The binder covered a patch of an HNH/ENDO VII family nuclease from Lachnospiraceae where several strands, rich in aromatic side chains, lay between loops and a short helix.

Target sequence: MCLAYQSGTSSELKVIGTYDNNNYFTRAVEFNAGSEGTGFTYKVYQRNDIDWNIVRTTGAKKGRGLTNAQAAEKYGLAPILNDGYVATLHHSQQRSVGPLFEASTRYHNISNAKKGPLHPYKGQLNPFNPMDSNTRGLFQKVDSIEYWKARGRDAMKGVQ

Starting binder, 64 residues: MSLFERLSLDELFEYLIINYPSEENAYVQEEFFSGKIKTKEELLEAMMKYNGEGFVDLKEIYEN

Computed backbone of the complex, before any changes:
């Protein structure tokens, strides 16, 4: 079986870059959640090491018993990664439009508010590209869910 | 083993983007994705170059 990262992803997740010299952050896509979301178009750095076929035994109750691909496609649930932690869409540059990374939540406890550089604008607008509470709410309720649904549809088609 | 020793280059990159977000990380990420950064030491150097010497908690990275 050839690697699927180069196959035609849906128009929902248009490939805009590949990074073959990296171990797992090897592809970037463009994504927009549609009219119900924030309206932002995101660049998302995708990882190539998601096992879309593992059957979930942890995380949200509605996803248990489904594969990562099924849970993402059906419910917009982020996959459980090989390290046992669920993925998240992470704003590493503190801009509302991203870029975003498919990051492991295994670092969640280390990224808490005690580290000043991690949260210089926690709960407040970033003066260079702010994301207010309504926009953050839409991102969480709509954009992230729609992203993982699109990712899951691609995974069901064999895209890594 | 320390985080530095346990994590691969890409794993350290992921750790840093989660734990040390900043606008200046745009420059670190450009160097990373262009292939200019080939070692974990070079990655930490880039983090400090663009964000400042004290930005990354090196004690955390090199110690438990």

No binder here was made or tested; all structures and outcomes were computed. Each step modified the reference, the best design up to that point. Substituted residues always belong to the binder, and the residues they touched to the target.

## Step 1: Positions 18 and 23

Methionine went in place of Ile18, which lay against His90, Ala103 and Tyr107, and isoleucine in place of Glu23, which grazed Gln93. The modelled complex appeared more stable than the starting one, making this the reference. Met18 kept those contacts and added His108, while Ile23 stayed peripheral. Methionine's longer reach may have helped, though the substitutions were not separated.

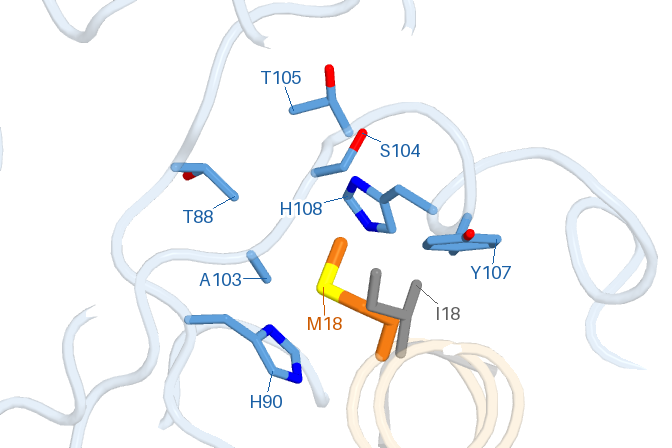
Methionine in place of Ile18 near His90, Tyr107 and His108, with the old side chain gray, the new orange and target residues blue. The close-ups each come from a single predicted structure, whose polar contacts are dashed; the description keeps to bonds found in a majority of the models.

## Step 2: Positions 11 and 14

Arginine went in place of Glu11, which touched Tyr24, and methionine in place of Glu14, which formed a salt bridge with Arg47 and hydrogen bonds to Tyr24 and the Ser104 backbone. This was a large downgrade to predicted binding. No reliable pose emerged, perhaps because methionine could not replace the carboxylate's polar bonds.

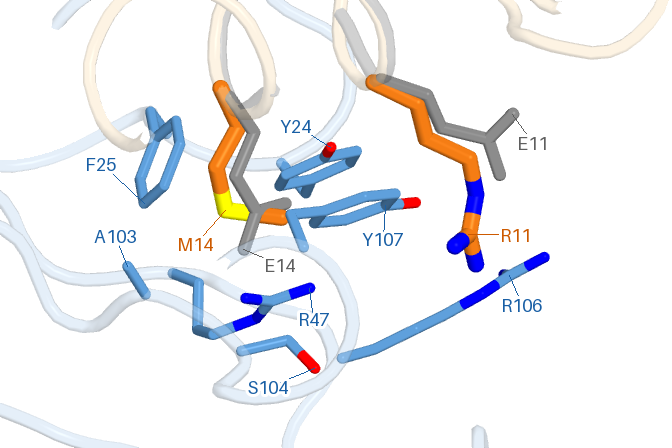
Methionine in place of Glu14 and arginine in place of Glu11, overlaid on the earlier pose near Tyr24, Arg47 and Ser104.

## Step 3: Position 10

Alanine went in place of Asp10, which hydrogen-bonded to the backbone of Asn23 and Tyr24. The substitution shifted predicted binding favorably and entered the reference. Ala10 simply rested on Tyr24. Those bonds may not have repaid the cost of stripping water from aspartate, and alanine also suits a helix.

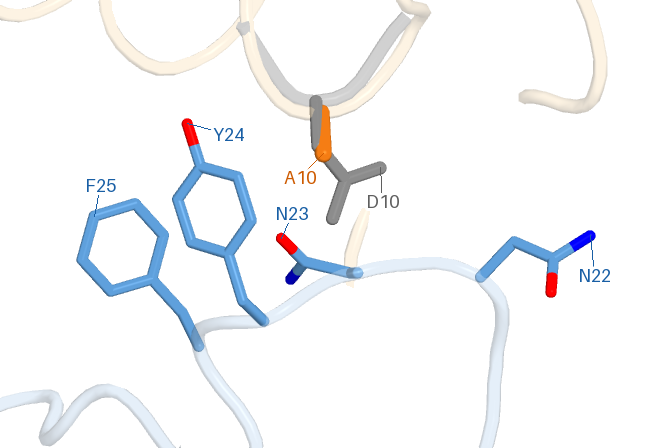
Alanine in place of Asp10, beside Asn23 and Tyr24.

## Step 4: Positions 17 and 33

Glutamine went in place of both Ile17, which touched Phe101 and bonded through its backbone to His90, and Phe33, which nestled among Tyr19, Phe25, Tyr45 and Phe101. The pair greatly underperformed the reference in the prediction. Its placement was uncertain; polar amides probably suited this aromatic surface poorly.

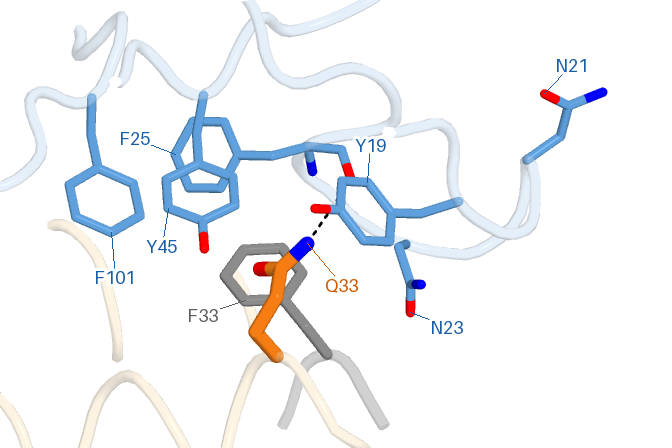
Glutamine in place of Phe33, among Tyr19, Phe25, Tyr45 and Phe101.

## Step 5: Positions 10, 13, 14 and 60

Leucine went in place of Ala10, tyrosine of Phe13, serine of Glu14 and proline of Glu60. The old residues respectively touched Tyr24, lay on Phe25 and Phe101, paired with Arg47, and grazed Asn112 and Lys115. The computed complex appeared far less stable and had no dependable pose. Losing the salt bridge or putting proline in a helix were two possible causes.

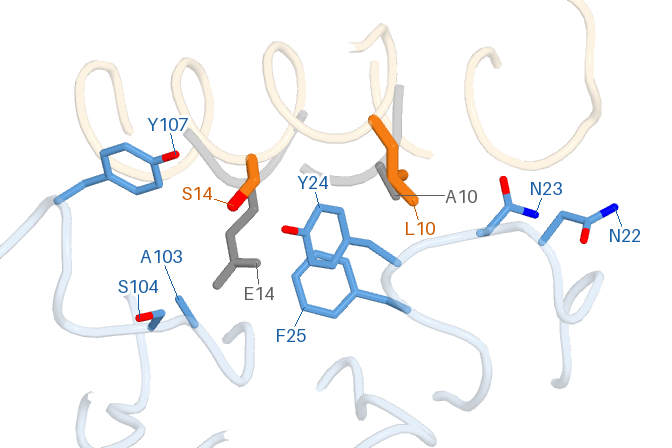
Serine in place of Glu14 and leucine in place of Ala10, near Tyr24, Phe25 and Ser104.

## Step 6: Positions 18 and 23

Serine went in place of Met18, which spanned His90, Ala103, Tyr107 and His108, and leucine in place of Ile23, which skimmed Gln93 and Arg95. Predicted binding was downgraded. Leu23 reached Phe128, but Ser18 retained only Tyr107, and the binder shifted, losing backbone hydrogen bonds to His90 and Ser92. Serine was probably too small for the space.

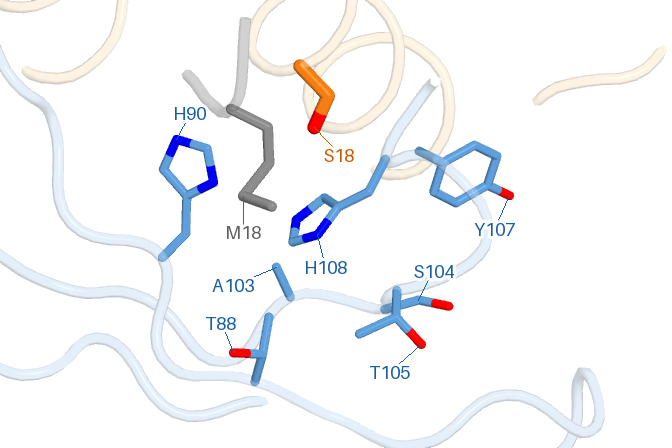
Serine in place of Met18, near His90, Ala103, Tyr107 and His108.

## Step 7: Positions 11 and 18

Tryptophan went in place of Glu11, now only brushing Tyr24 and Tyr107, and glutamine in place of Met18, in its site between His90 and Tyr107. Predicted binding shifted very unfavorably, with no trustworthy pose. Glutamine has roughly methionine's length, so its polarity may have mattered, as may tryptophan's bulk.

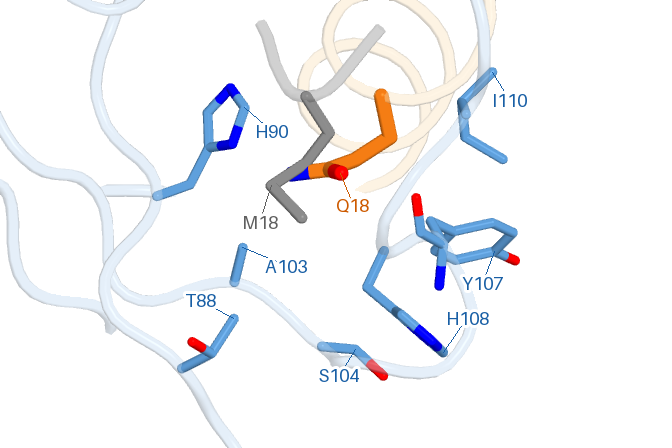
Glutamine in place of Met18, near His90, Tyr107 and His108.

## Step 8: Positions 23 and 33

Leucine went in place of Ile23, at the margin by Gln93, and tyrosine in place of Phe33, in the aromatic cluster. The variant was predicted to fall far short of the reference. It could not be placed reliably, possibly because the cluster offered the added hydroxyl no partner.

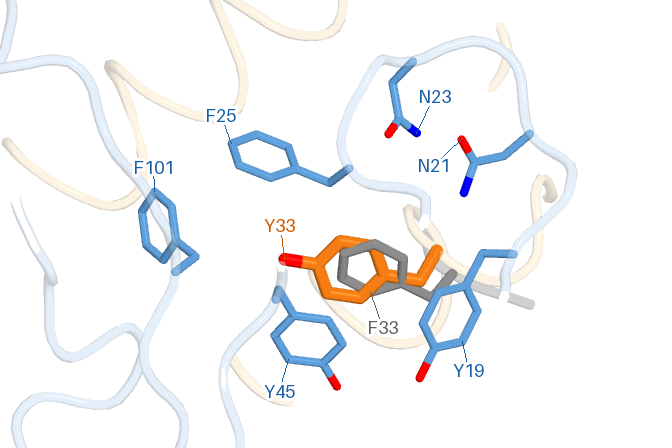
Tyrosine in place of Phe33, among Tyr19, Phe25, Tyr45 and Phe101.

## Step 9: Positions 11 and 60

Glycine went in place of Glu11, which grazed Tyr24 and Tyr107, and aspartate in place of Glu60, which grazed Asn112 and Lys115. The modelled complex appeared much less stable. Both new residues still touched lightly, but hydrogen bonds to Ser92 and Gln93 vanished elsewhere. Glycine and aspartate favor helices less than glutamate does, which may have loosened the binder.

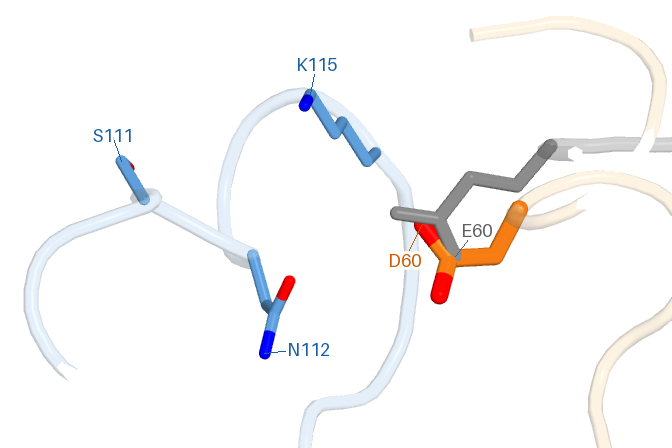
Aspartate in place of Glu60, near Asn112 and Lys115.

## Step 10: Positions 10, 23, 25 and 29

Tyrosine went in place of both Ala10, on Tyr24, and Ile23, near Gln93. Threonine went in place of Asn25, which brushed Ser92 and Gln93, and leucine in place of Gln29, which hydrogen-bonded to both. The set was a severe downgrade to expected binding and gave no reliable pose. Crowding at position 10 or the loss of Gln29's bonds could have contributed.

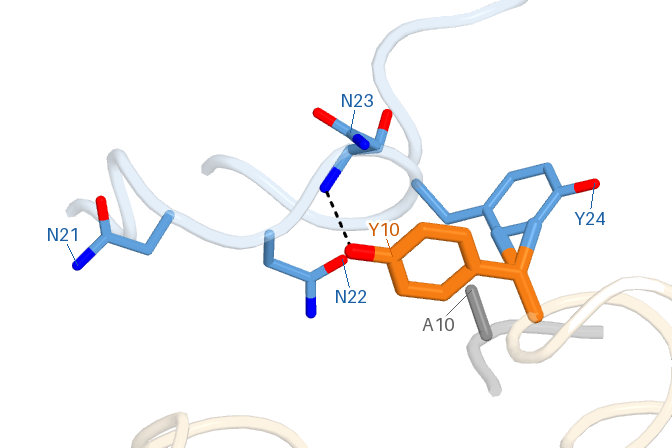
Tyrosine in place of Ala10, beside Asn23 and Tyr24.

## Step 11: Positions 21 and 32

Glutamate went in place of Pro21, which lay against Ser92, Gln94 and His119, and alanine in place of Phe32, which touched Asn23. Predicted binding moved sharply for the worse. Glu21 rested on His90 instead, and Ala32 made no lasting contact. Besides losing packing, the binder may have lost rigidity in its loop.

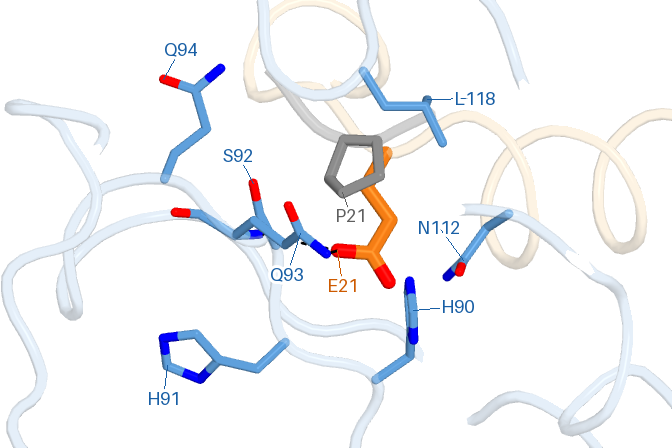
Glutamate in place of Pro21, near His90, Ser92 and Gln94.

## Step 12: Positions 23 and 55

Proline went in place of Ile23, which skimmed Gln93 and Arg95, and methionine in place of Phe55, which had no steady contact. The pair outperformed the reference in the prediction and was kept. Pro23 met Phe128, and Met55 brushed Leu118. Leucine had also reached Phe128, so proline's contribution, if any, may have been to steady the start of the second helix.

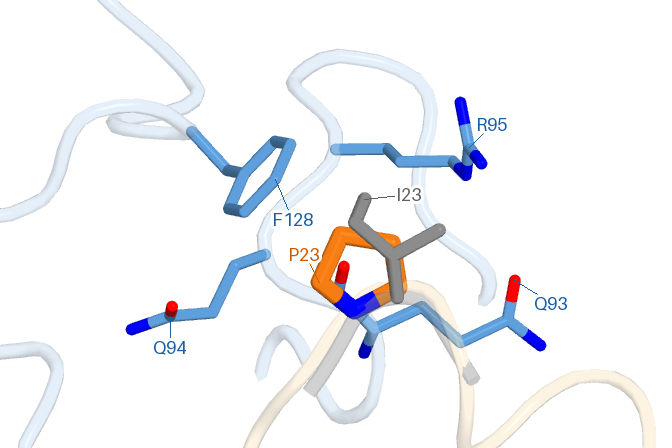
Proline in place of Ile23, near Gln93, Arg95 and Phe128.

## Step 13: Positions 14 and 33

Phenylalanine went in place of Glu14, the partner of Arg47, and methionine in place of Phe33, in the aromatic cluster. The computed complex appeared far less stable, with no dependable pose. Nonpolar character alone seemed insufficient: one substitution removed a charge pair, the other a flat ring.

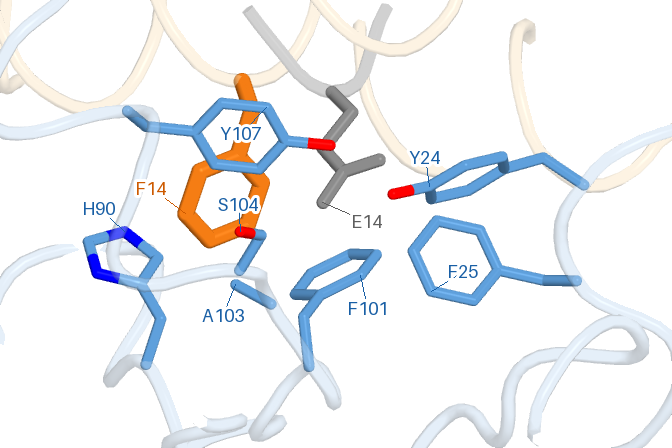
Phenylalanine in place of Glu14, near Tyr24, Ser104 and Tyr107.

## Step 14: Positions 7 and 33

Methionine went in place of Leu7, which grazed Tyr107, and tryptophan in place of Phe33, among its aromatic neighbors. This was a large downgrade to predicted binding. Met7 touched as lightly as leucine had, Trp33 lost Tyr19, and the binder's Ile17 lost its backbone bond to His90. The larger ring probably nudged the binder out of position.

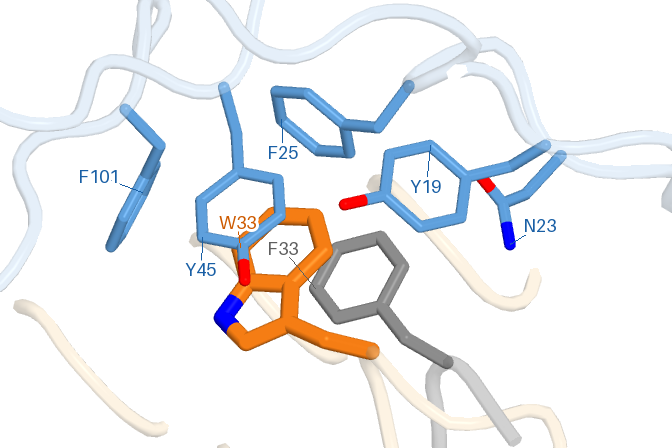
Tryptophan in place of Phe33, among Tyr19, Phe25, Tyr45 and Phe101.

## Step 15: Positions 48, 53, 58 and 62

Isoleucine went in place of Met48, lysine of Glu53, glutamate of Leu58 and leucine of Tyr62, none of which steadily touched the target. Predicted binding shifted favorably, and all four joined the reference. The new residues also stayed off the target, so contacts did not explain the gain; the binder's own fold may have benefited.

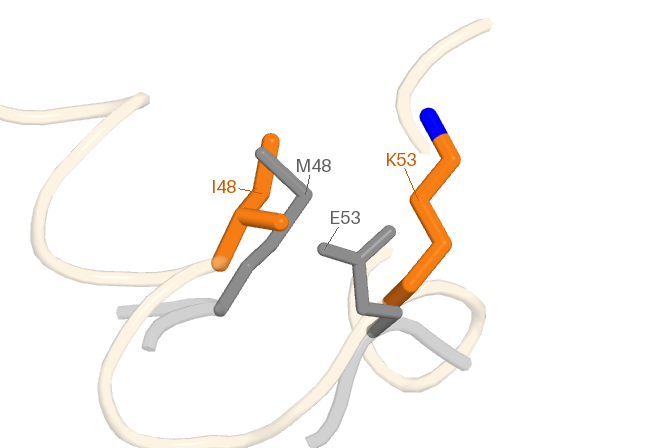
Isoleucine in place of Met48 and lysine in place of Glu53, with no target residue close enough to draw.

## Step 16: Positions 33 and 51

Tyrosine went in place of Phe33, in the aromatic cluster, and glutamine in place of Asn51, away from the target. In the prediction, the variant greatly underperformed the reference. Gln51 made no steady contact, and both Tyr33 and the binder's Phe13 lost Phe101, despite a new salt bridge to Arg106 elsewhere. As in step 8, the hydroxyl seemed the likelier cause.

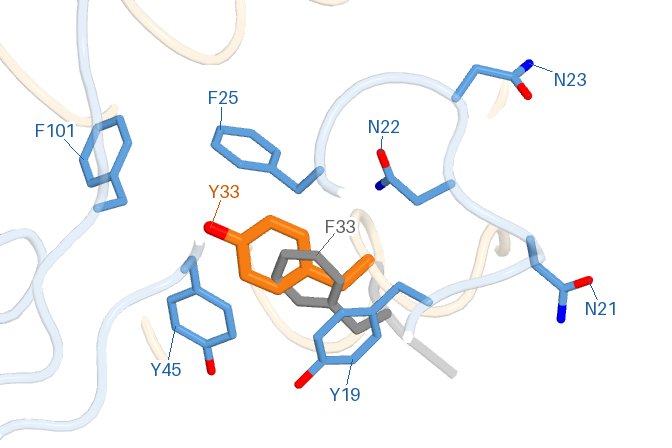
Tyrosine in place of Phe33, near Tyr19, Phe25, Tyr45 and Phe101.

## Step 17: Positions 6 and 18

Lysine went in place of Arg6, which had no steady contact, and isoleucine in place of Met18, between His90 and Tyr107. The modelled complex appeared less stable. Lys6 stayed off the target, while Ile18 held His90, Tyr107 and His108 but lost Ala103. Together with step 1, this suggested that flexible methionine filled the site better than branched isoleucine.

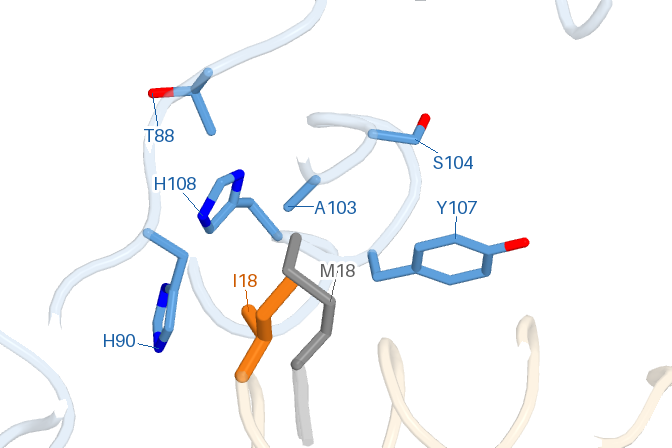
Isoleucine in place of Met18, near His90, Ala103, Tyr107 and His108.

## Step 18: Positions 22 and 32

Isoleucine went in place of Ser22, whose backbone hydrogen-bonded to that of Ser92, and asparagine in place of Phe32, which touched Asn23. Predicted binding suffered a large downgrade. Ile22 merely grazed Ser92 and Asn32 only brushed Asn21, while the binder's Ile17 and Asn25 also lost Ser92. A branched side chain may have distorted the binder's loop.

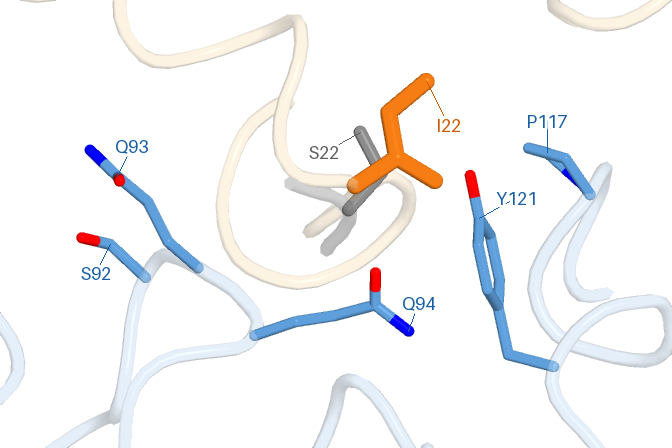
Isoleucine in place of Ser22, near Ser92, Gln93 and Gln94.

## What the target favored

The best design came from step 15 and was predicted to bind far better than the start. It carried Ala10, Met18, Pro23, Ile48, Lys53, Met55, Glu58 and Leu62.

Final binder: MSLFERLSLAELFEYLIMNYPSPENAYVQEEFFSGKIKTKEELLEAMIKYNGKGMVDEKEILEN

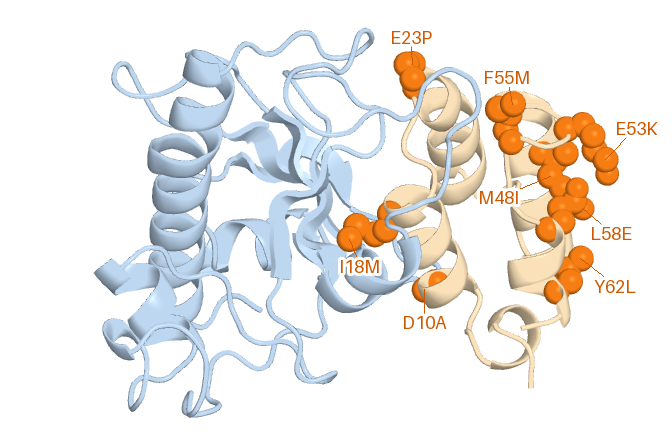
The final complex, with the target pale blue, the binder pale orange and side chains differing from the start as orange spheres.

The predictions favored a nonpolar center on the binder: Phe13, Ile17 and Phe33 against the target's aromatic surface around Phe101, and a long, flexible Met18 between the target's His90 and Tyr107. Polar anchors flanked it, with the binder's Glu14 pairing with the target's Arg47, and its Ser22, Asn25 and Gln29 hydrogen-bonding to the target's Ser92. At the binder's edges, they favored small Ala10, rigid Pro21 and Pro23, and bulky Phe32.

The predictions disfavored variants that removed the charge at binder position 14, replaced Phe33 even with another aromatic, made position 18 small or polar, or disturbed the loop facing the target's Ser92. Only Ala10 was tried alone, so the other preferences remained inferences from combined substitutions.